The surface this antibody covered was a patch of short helices and loops on a CBS domain-containing protein from Lachnospiraceae. Every structure and binding effect I describe was computed, and none was measured.

Here is the target: MNVMAMLKPKCSTTYLHDTDSLRDGLHIMHESGYSAVPVVDAEGRYVGTVKEGDFLWNMMDNGIATLDSRQVKDILKTDWNLAVTDEEGMSTLIERALSQNFVPMVDDRNCYIGIITRRDIIQNILNKRIDSRYIVLPKEAGSFQTK

And here is the starting Fv: VH: QVQLQESGPGLVKPSETLSLTCTVSGGSIKNALYQWGWIRQPPGKGLEWIGSIRYSGYPSYNPSLKSRVTISVDTSKNQFSLKMNSMTAADTAVYYCARLDLKKVDDDDRLYAWVSAYWGQGTLVTVSS VL: QSALTQPPSVSGAPGQRVAISCTGSSANTGEYDYVHWYQQLPRTAPKLLIYGNDKRASGVPDRFSGSQSGTSASLVITGLQPEDEADYFCQSHDVFLDAAVFGTGTKVTVL

Predicted starting complex, target first:
């Protein structure tokens, strides 16, 4: 199982820096259309995932003016969307897909290298099921159905 | 319309430090949706990425050059700069500054890339031996 | 750049079709992201032509198109015009190095 084949690399993903202002963070998330994104530190290490709701609760608790004075690290929750390495098997990714839209991936120095999306995990499962059924049932052109 | 203009010395002695500045006009450098980059082209040769930076910091550098390159931003002057230490004849090139725009590259997965959408006209830097 | 290889030159008569390949090196662990293409007219700065494999930048004629398959990308010019004579560079991102990488460049000659 090669999880690297499903990787959406860092350079194509939307992510924030932990010292970004909340205003800049929201602006970036709005332009990309994601409701949750990875956050990295100055060394590029993964430090957590931030959600639009975290920004909302900051504004409710501390006021809109704090968008310019507080940073992403001030609202970040660090213990829920844990990263994985390329040594993880498919069963770990499936388990993560039950509760998370994406799984952050890191290298051996904990540097953020990209994400694996729930969509990619599901697509991989579907491709294996289709391929296995096709291999087992080559008897009818255009037919996929047995059980 | 955004315009970028490189400025700095056209001649640098071996072992000395190159210092170039890119002045941005027709738009603000202070924008979270842009990055600011340096690219060079030795005469008659191809393009080499040097590095890029967000206005708030967070430079990225070509690993082969990283030990001797610094990119910085001065938002008050609407400028960003390149310093490159220990220049040699191999560093003779046209140096370009560029604005990198965030462009959607995949609608299905909502993926984006930073793309050099606007370039300065370039400045030749010669390292005399 | 040693990471993205292009043919040194291609040529065609006016009105013909030319294609330029951009191929990742299999010698390194290089995994590349989306491919962008730049046109560089003589003694001018490069200009963005194609981004995201196949998307034309603003003002670029539809005779320019791009595609990507596997570790190779292609820029195609149909209806070749004299003003298309230029150098063309692909650019991608080396995922492992986390670095932008330009192709070796292709000179297009209009015969």
């Amino acid at each position: 199982m090669n999880v690297m084949a499903m990787l959406k690399p860092k350079c194509s993903t939307t992510y924030l820096h932990d010292t970004d202002s909340l205003r800049d963070g929201l602006h970036i998330m709005h332009e990309s259309g994601y409701s949750a994104v990875p956050v990295v530190d100055a060394e590029g290490r993964y430090v957590g995932t931030v959600k639009e709701g975290d920004f909302l609760w900051n504004m409710m608790d501390n006021g809109i003016a704090t968008l310019d004075s507080r940073q992403v690290k001030d609202i970040l929750k660090t213990d829920w969307n844990l990263a994985v390495t390329d040594e993880e098997g498919m069963s770990t990714l499936i388990e993560r897909a039950l509760s998370q839209n994406f799984v952050p991936m890191v290298d051996d120095r904990n540097c953020y290298i990209g994400i694996i999306t729930r969509r990619d995990i599901i697509q991989n499962i579907l491709n294996k099921r289709i391929d296995s059924r096709y291999i087992v049932l080559p008897k009818e052109a255009g037919s996929f159905q047995t059980k | 319309q955004v315009q970028l203009q490189e400025s700095g010395p056209g001649l640098v002695k071996p072992s000395e430090t190159l210092s170039l500045t890119c002045t941005v006009s027709g738009g603000s450098i202070k924008n979270a949706l842009y990055q600011w980059g340096w690219i060079r082209q030795p005469p008659g040769k191809g393009l080499e990425w040097i590095g890029s930076i967000r206005y708030s910091g967070y430079p990225s550098y070509n690993p082969s050059l990283k030990s001797r390159v610094t990119i910085s931003v001065d938002t008050s002057k609407n400028q960003f700069s390149l310093k490159m230490n220990s220049m040699t004849a191999a560093d003779t090139a046209v140096y370009y500054c560029a604005r990198l725009d965030l462009k959607k590259v995949d609608d299905d997965d909502r993926l984006y890339a930073w793309v050099s959408a606007y370039w300065g006209q370039g400045t030749l830097v010669t390292v005399s031996s | 750049q040693s990471a993205l290889t292009q043919p040194p030159s291609v040529s065609g008569a006016p009105g013909q079709r030319v294609a330029i390949s951009c191929t990742g090196s299999s010698a390194n662990t290089g995994e590349y992201d989306y491919v962008h293409w730049y046109q560089q007219l003589p003694r001018t700065a490069p200009k963005l032509l194609i981004y995201g494999n196949d998307k034309r930048a603003s003002g670029v004629p539809d005779r320019f198109s791009g595609s990507q398959s596997g570790t190779s990308a292609s820029l195609v010019i149909t209806g070749l015009q004299p003003e298309d004579e230029a150098d063309y560079f692909c650019q991608s991102h080396d995922v492992f190095l986390d670095a932008a990488v330009f192709g070796t460049g292709t000179k297009v000659t209009v015969l």

Numbering is sequential along each chain. Binder residues carry VH or VL, and the others belong to the target.

At the start, CDR-H1 lay against the helix bearing Asp24, Ile28 and Glu31, while CDR-H2 reached His17 and Thr19. CDR-H3 spanned Lys8, Ser12 and the Gly33–Tyr34 loop, and VL covered Pro9 through Ser12.

We begin with a step that put glycine in place of VH Leu33, proline in place of VH Tyr58 and leucine in place of VL Tyr34. The predicted consequence was weakened binding. In CDR-H1, glycine gave up the leucine's packing against Ile28 and Glu31. In CDR-H2, proline kept His17 but lost Thr19 and Ala42, and the new CDR-L1 leucine only grazed Ser12. The pose shifted, and no single edit could be blamed.

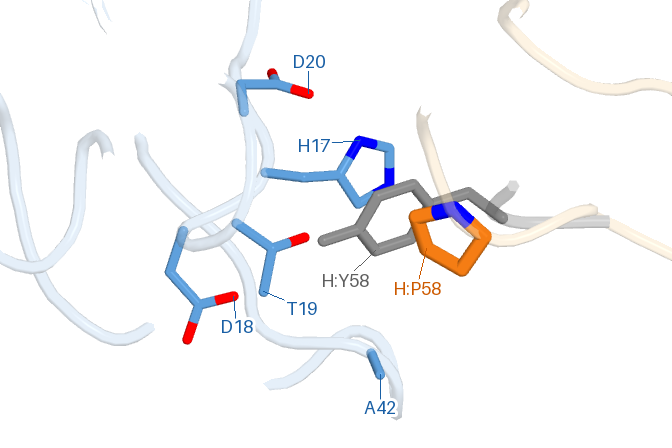
Proline in place of VH Tyr58 near target His17, Thr19 and Ala42, with the old side chain gray, the new one orange and the target blue. In every panel, a dashed line is a polar contact in that particular model; the text goes by what most predictions agree on, which may be fewer bonds.

Glutamate in place of VH Tyr58 was classified by the prediction as strongly affinity-reducing. The tyrosine had rested against His17 and Ala42 and hydrogen-bonded to Thr19; with glutamate, no reliable pose emerged. An added negative charge may have been unwelcome near Asp18 and Asp20.

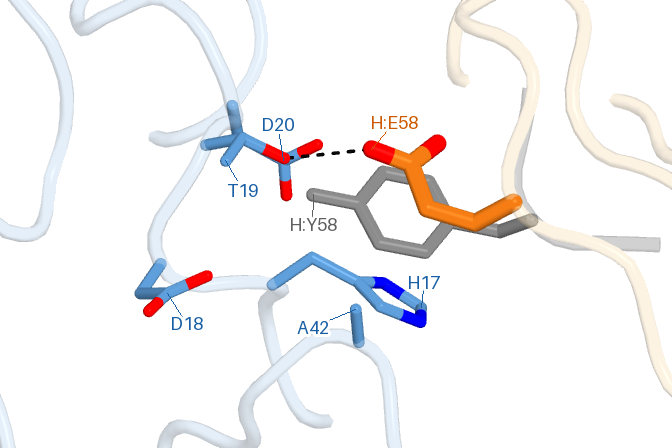
Glutamate in place of VH Tyr58, with target His17, Asp18, Thr19 and Asp20.

With isoleucine in place of VH Tyr58, the predicted binding outlook was strongly positive, and this became the best design so far. Isoleucine kept only the packing against His17, and VH Arg54 lost its own packing there, so the contacts did not explain the gain. Perhaps a compact, branched hydrocarbon suited the site better than a large ring.

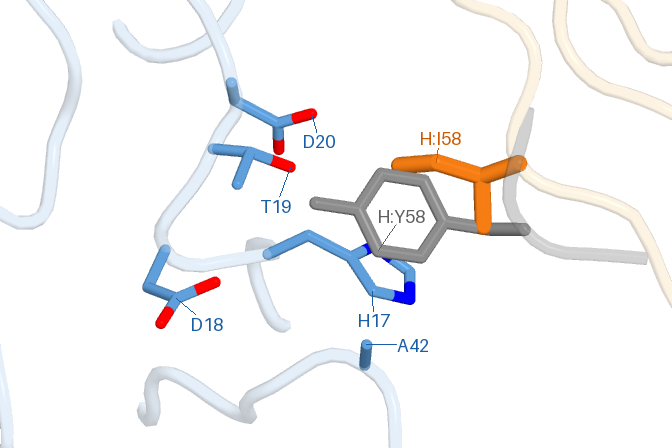
Isoleucine in place of VH Tyr58, with target His17, Thr19 and Ala42.

The next step put lysine in place of VH Ala32, histidine in place of VH Ile58 and valine in place of VL Tyr32. Predicted association was heavily disfavored relative to the best design so far. The alanine had nestled against Asp24 and Ile28, the isoleucine against His17, and the CDR-L1 tyrosine had made no steady contact. The variant had no dependable pose, leaving the cause unresolved.

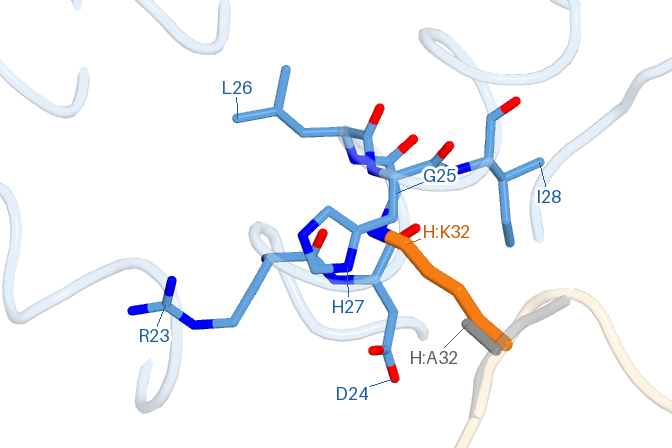
Lysine in place of VH Ala32, laid onto the earlier design's pose beside target Asp24, His27 and Ile28.

For serine in place of VH Arg110, the computed verdict was reduced binding. This CDR-H3 arginine had lain along Gly33 and Tyr34 and hydrogen-bonded to the Gly33 backbone. Serine merely brushed Ser32 and Tyr34. The binder shifted, and VH Leu111 and VH Tyr112 lost their hold on Ser12, suggesting that the long side chain had helped seat the whole loop.

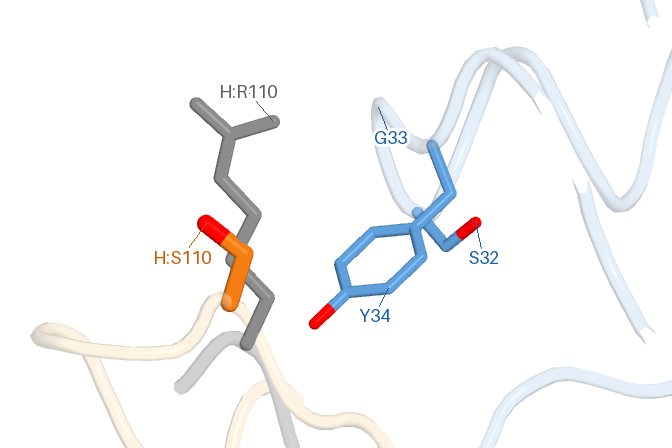
Serine in place of VH Arg110, with target Ser32, Gly33 and Tyr34.

With leucine in place of VH Ile58, lysine in place of VH Arg110 and phenylalanine in place of VL Tyr34, the binder was expected to underperform the best design so far. Leucine still met His17, and lysine still lay along Gly33 and Tyr34, though without the hydrogen bond. Phenylalanine kept Ser12 and added Gln145 and Thr146 in the target's tail. With so much retained, the contacts offered no clear explanation.

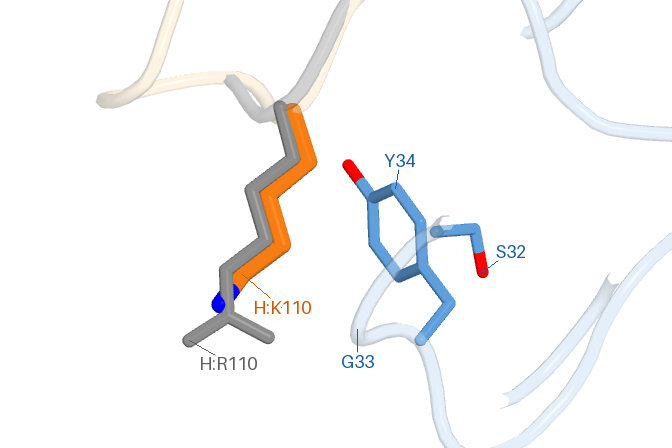
Lysine in place of VH Arg110, with target Ser32, Gly33 and Tyr34.

Then came phenylalanine in place of VH Arg110, asparagine in place of VL Asp33 and glutamate in place of VL Tyr34. The modelled consequence was weaker binding. Phenylalanine packed against the target's Tyr34 but lost Gly33, while the CDR-L1 edits gave up close packing on Cys11 and Ser12. The pose moved and VH Asp108 lost its salt bridge to Arg119, so the cost may have been spread across both chains.

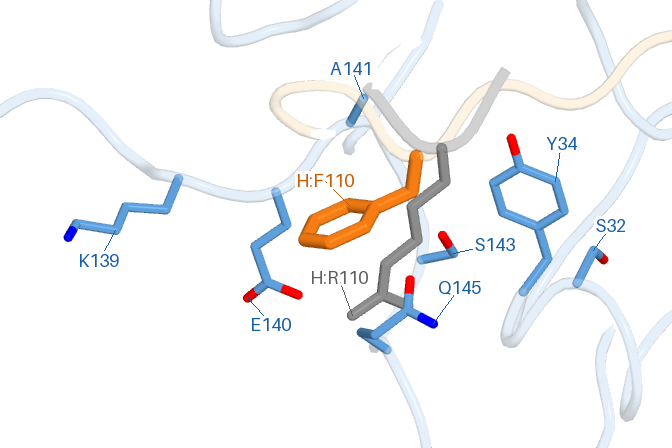
Phenylalanine in place of VH Arg110, with target Ser32, Tyr34 and tail residues including Lys139 and Gln145.

Alanine in place of VL Tyr34, on its own, was classed as affinity-reducing in the prediction. The ring had packed against Ser12, which a methyl group could scarcely reach. The pose shifted, and the backbone hydrogen bond between VH Tyr112 and Ser12 disappeared. The tyrosine's bulk probably helped position the neighboring VH loop.

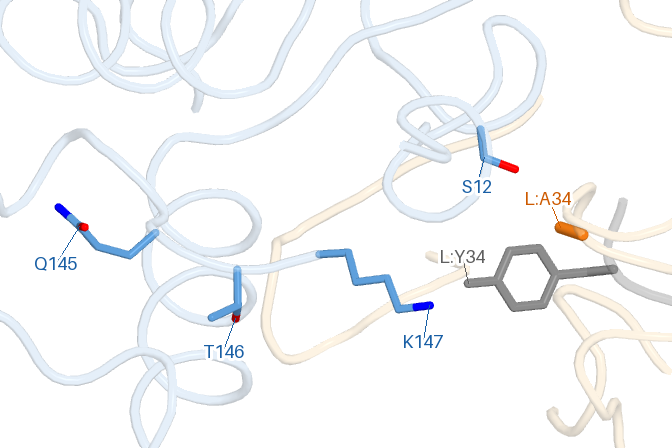
Alanine in place of VL Tyr34, with target Ser12, Gln145, Thr146 and Lys147.

For asparagine in place of VH Leu33 together with threonine in place of VH Arg110, the computed outlook was strongly negative. The leucine had covered Ile28 and Glu31, and the arginine Gly33 and Tyr34; now no pose could be trusted. Short polar side chains plausibly left both patches poorly covered, though their shares could not be separated.

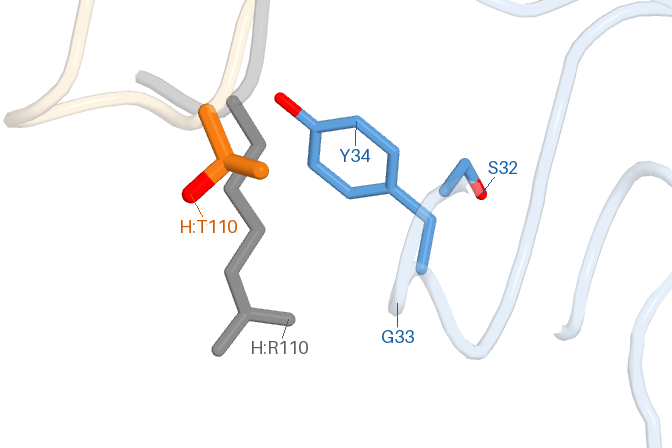
Threonine in place of VH Arg110, with target Ser32, Gly33 and Tyr34.

With lysine in place of VH Arg110 and histidine in place of VH Tyr112, predicted association was favored over the best design so far, and both edits were carried forward. This time lysine kept the Gly33 hydrogen bond as well as the packing, fitting its resemblance to arginine in length and charge. Histidine preserved the tyrosine's hydrogen bonds to the Ser12 and Glu31 backbones and its packing on Ser32. The unchanged contacts could not tell us why the pair helped.

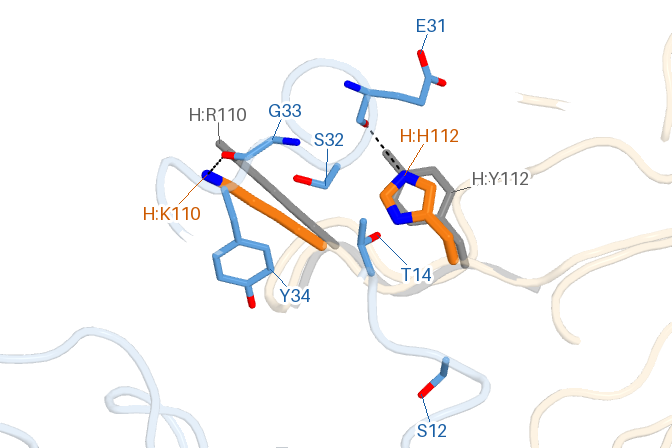
Histidine in place of VH Tyr112 and lysine in place of VH Arg110, with target Ser12, Glu31, Ser32, Gly33 and Tyr34.

The predicted verdict on tyrosine in place of VH Ser60 was essentially unchanged binding, and the edit was not kept. The CDR-H2 serine had made no steady contact, whereas tyrosine reached far enough to hydrogen-bond to His17. Such a bond may do little more than replace one to water.

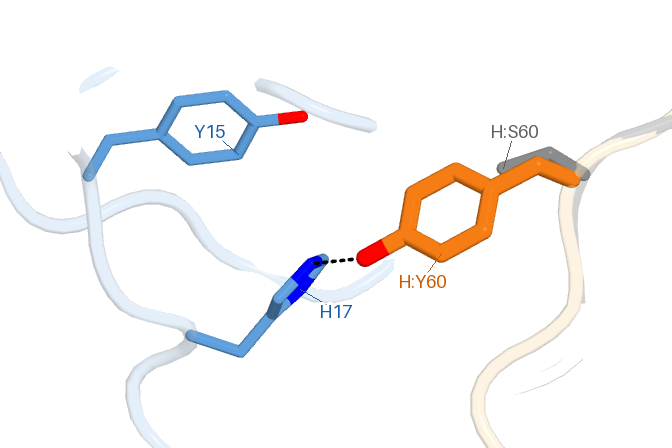
Tyrosine in place of VH Ser60, with target Tyr15 and His17.

With glutamine in place of VH Arg54, the binder was expected to fall behind the best design so far. This CDR-H2 arginine had only skimmed Tyr15, His17, Asp20 and Ile28, and glutamine skimmed just His17 and Asp20. So little contact changed that I suspect the loss of positive charge near Asp20.

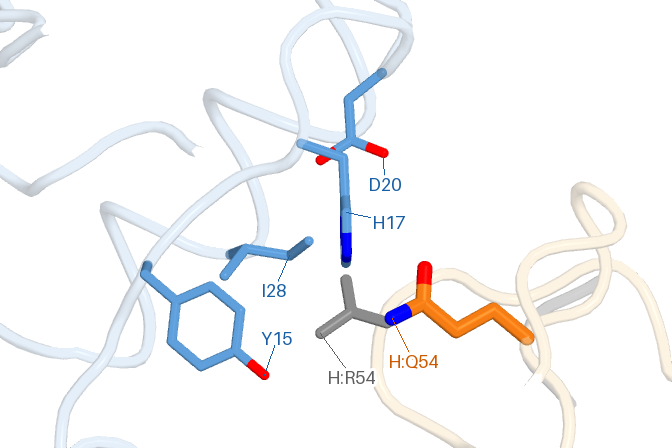
Glutamine in place of VH Arg54, with target Tyr15, His17, Asp20 and Ile28.

Another step put valine in place of VH Ile58, serine in place of VH Asp109 and asparagine in place of VH Lys110. The predicted consequence was greatly weakened binding. Valine still packed against His17. Serine kept a backbone hydrogen bond to Tyr34 and removed a like-charge encounter with Asp120, but forfeited the salt bridge to Lys8. Asparagine traded the lysine's contacts for hydrogen bonds to Ser32 and Tyr34, and the pose shifted. The lost charge pairing and packing may both have mattered.

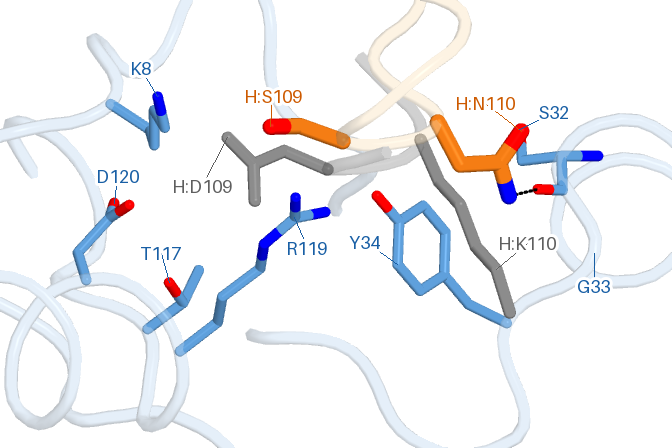
Serine in place of VH Asp109 and asparagine in place of VH Lys110, with target Lys8, Gly33, Tyr34 and Asp120.

Tyrosine in place of VH Ser60, arginine in place of VH Leu102 and glutamine in place of VL Phe96 were together classified as affinity-enhancing in the prediction, and all were carried forward. The CDR-H3 leucine had hardly reached Glu31; arginine formed a salt bridge with it and both packed against and hydrogen-bonded to Thr14. Tyrosine again bonded to His17, and VL position 96, in CDR-L3, still made no steady contact. Meanwhile, VH His112 lost its bond to Glu31, and VL Tyr34 its packing on Ser12. Since the tyrosine edit alone had been neutral, arginine was a plausible contributor, but it was never isolated.

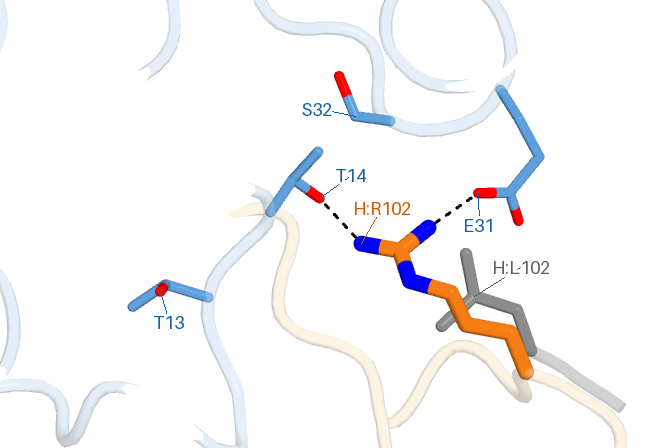
Arginine in place of VH Leu102, with target Thr13, Thr14, Glu31 and Ser32.

For tyrosine in place of VH Leu111, the modelled binding outlook was negative. Both side chains packed against Lys8 and Ser12, but with tyrosine the pose moved. VH Asp109 lost its salt bridge to Lys8 and its backbone bond to Tyr34, and VH Asp108 its packing on Arg119. The larger ring apparently displaced its CDR-H3 neighbors.

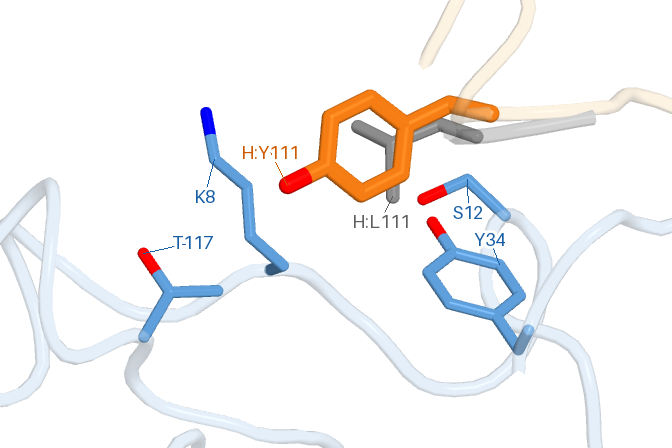
Tyrosine in place of VH Leu111, with target Lys8, Ser12, Tyr34 and Thr117.

With phenylalanine in place of VH Tyr60, predicted association was on par with the best design so far, so tyrosine stayed. Removing the hydroxyl turned the hydrogen bond with His17 into packing, while VH Arg54 picked up a hydrogen bond to that histidine. The hydroxyl seemed dispensable.

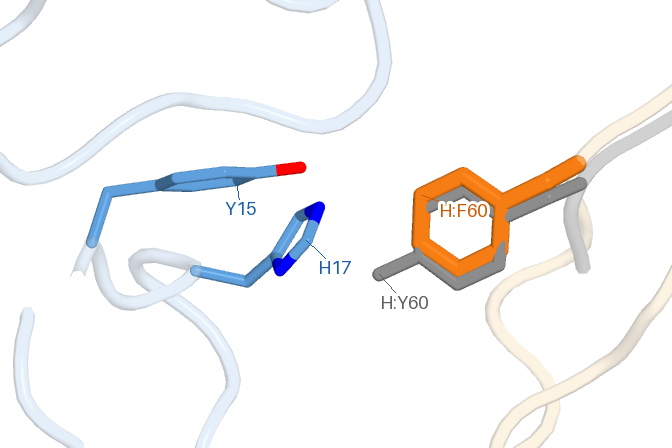
Phenylalanine in place of VH Tyr60, with target Tyr15 and His17.

For methionine in place of VH Ala32, asparagine in place of VH Tyr60 and glutamine in place of VH Lys110, the computed verdict was reduced binding. Methionine kept the packing on Asp24 and Ile28, and glutamine that on Gly33 and Tyr34, although without lysine's charge. Asparagine lost the His17 contact, and VH Arg54 lost a salt bridge to Asp20. Any of these changes could have contributed.

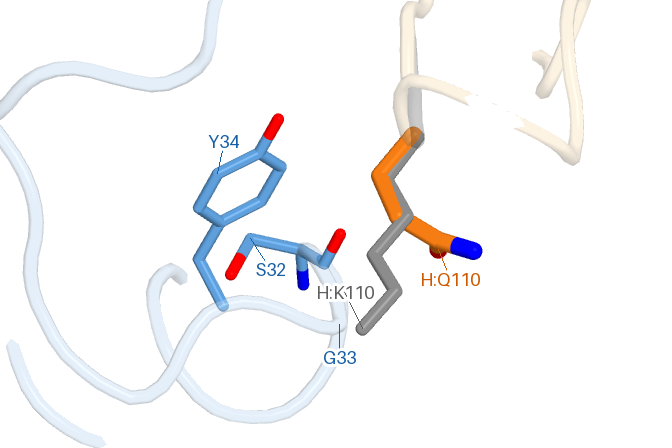
Glutamine in place of VH Lys110, with target Ser32, Gly33 and Tyr34.

The best design overall therefore carried VH Ile58, VH Tyr60, VH Arg102, VH Lys110, VH His112 and VL Gln96. It was predicted to bind far better than the starting antibody, with a confidently modelled interface.

Here is its sequence: VH: QVQLQESGPGLVKPSETLSLTCTVSGGSIKNALYQWGWIRQPPGKGLEWIGSIRYSGIPYYNPSLKSRVTISVDTSKNQFSLKMNSMTAADTAVYYCARLDRKKVDDDDKLHAWVSAYWGQGTLVTVSS VL: QSALTQPPSVSGAPGQRVAISCTGSSANTGEYDYVHWYQQLPRTAPKLLIYGNDKRASGVPDRFSGSQSGTSASLVITGLQPEDEADYFCQSHDVQLDAAVFGTGTKVTVL

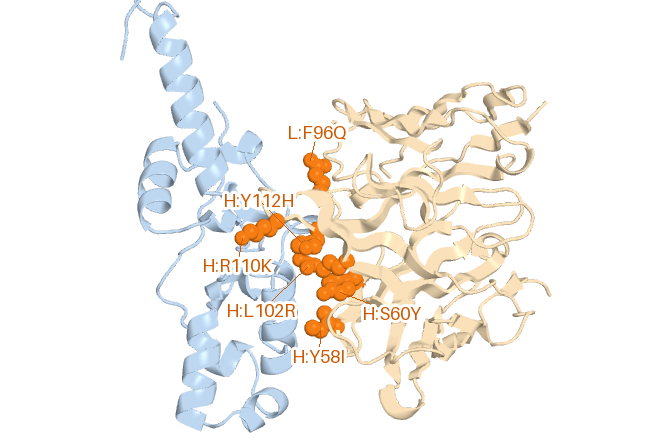
The whole final complex, with the target pale blue, the binder pale orange and side chains that differ from the start as orange spheres.

So what did this target want from a binder? The predictions favored a CDR-H3 with well-placed charges: VH Arg102 at Glu31, VH Asp108 at Arg119 and VH Asp109 at Lys8. They favored a long, positive side chain at VH 110 along Gly33 and Tyr34, leucine at VH 111 against Lys8 and Ser12, and histidine at VH 112, chosen together with VH Lys110, with its backbone bonded to Ser12.

Around His17, the clearest predicted gain came from isoleucine at VH 58. Arginine at VH 54 was worth keeping near Asp20, while VH 60 tolerated several side chains. Against the Asp24–Glu31 helix, the favored design retained small VH Ala32, hydrophobic VH Leu33 and hydrogen-bonding VH Tyr55. It also retained bulky VL Tyr34 and the VL contacts with Pro9, Lys10 and Cys11.

The predictions argued against glutamate at VH 58, glutamine at VH 54, short side chains at VH 110, a bulky tyrosine at VH 111 and trimming VL Tyr34 to alanine. Above all, they favored keeping the loops seated: every variant reported to shift the pose was predicted to bind less well, even when it gained contacts elsewhere.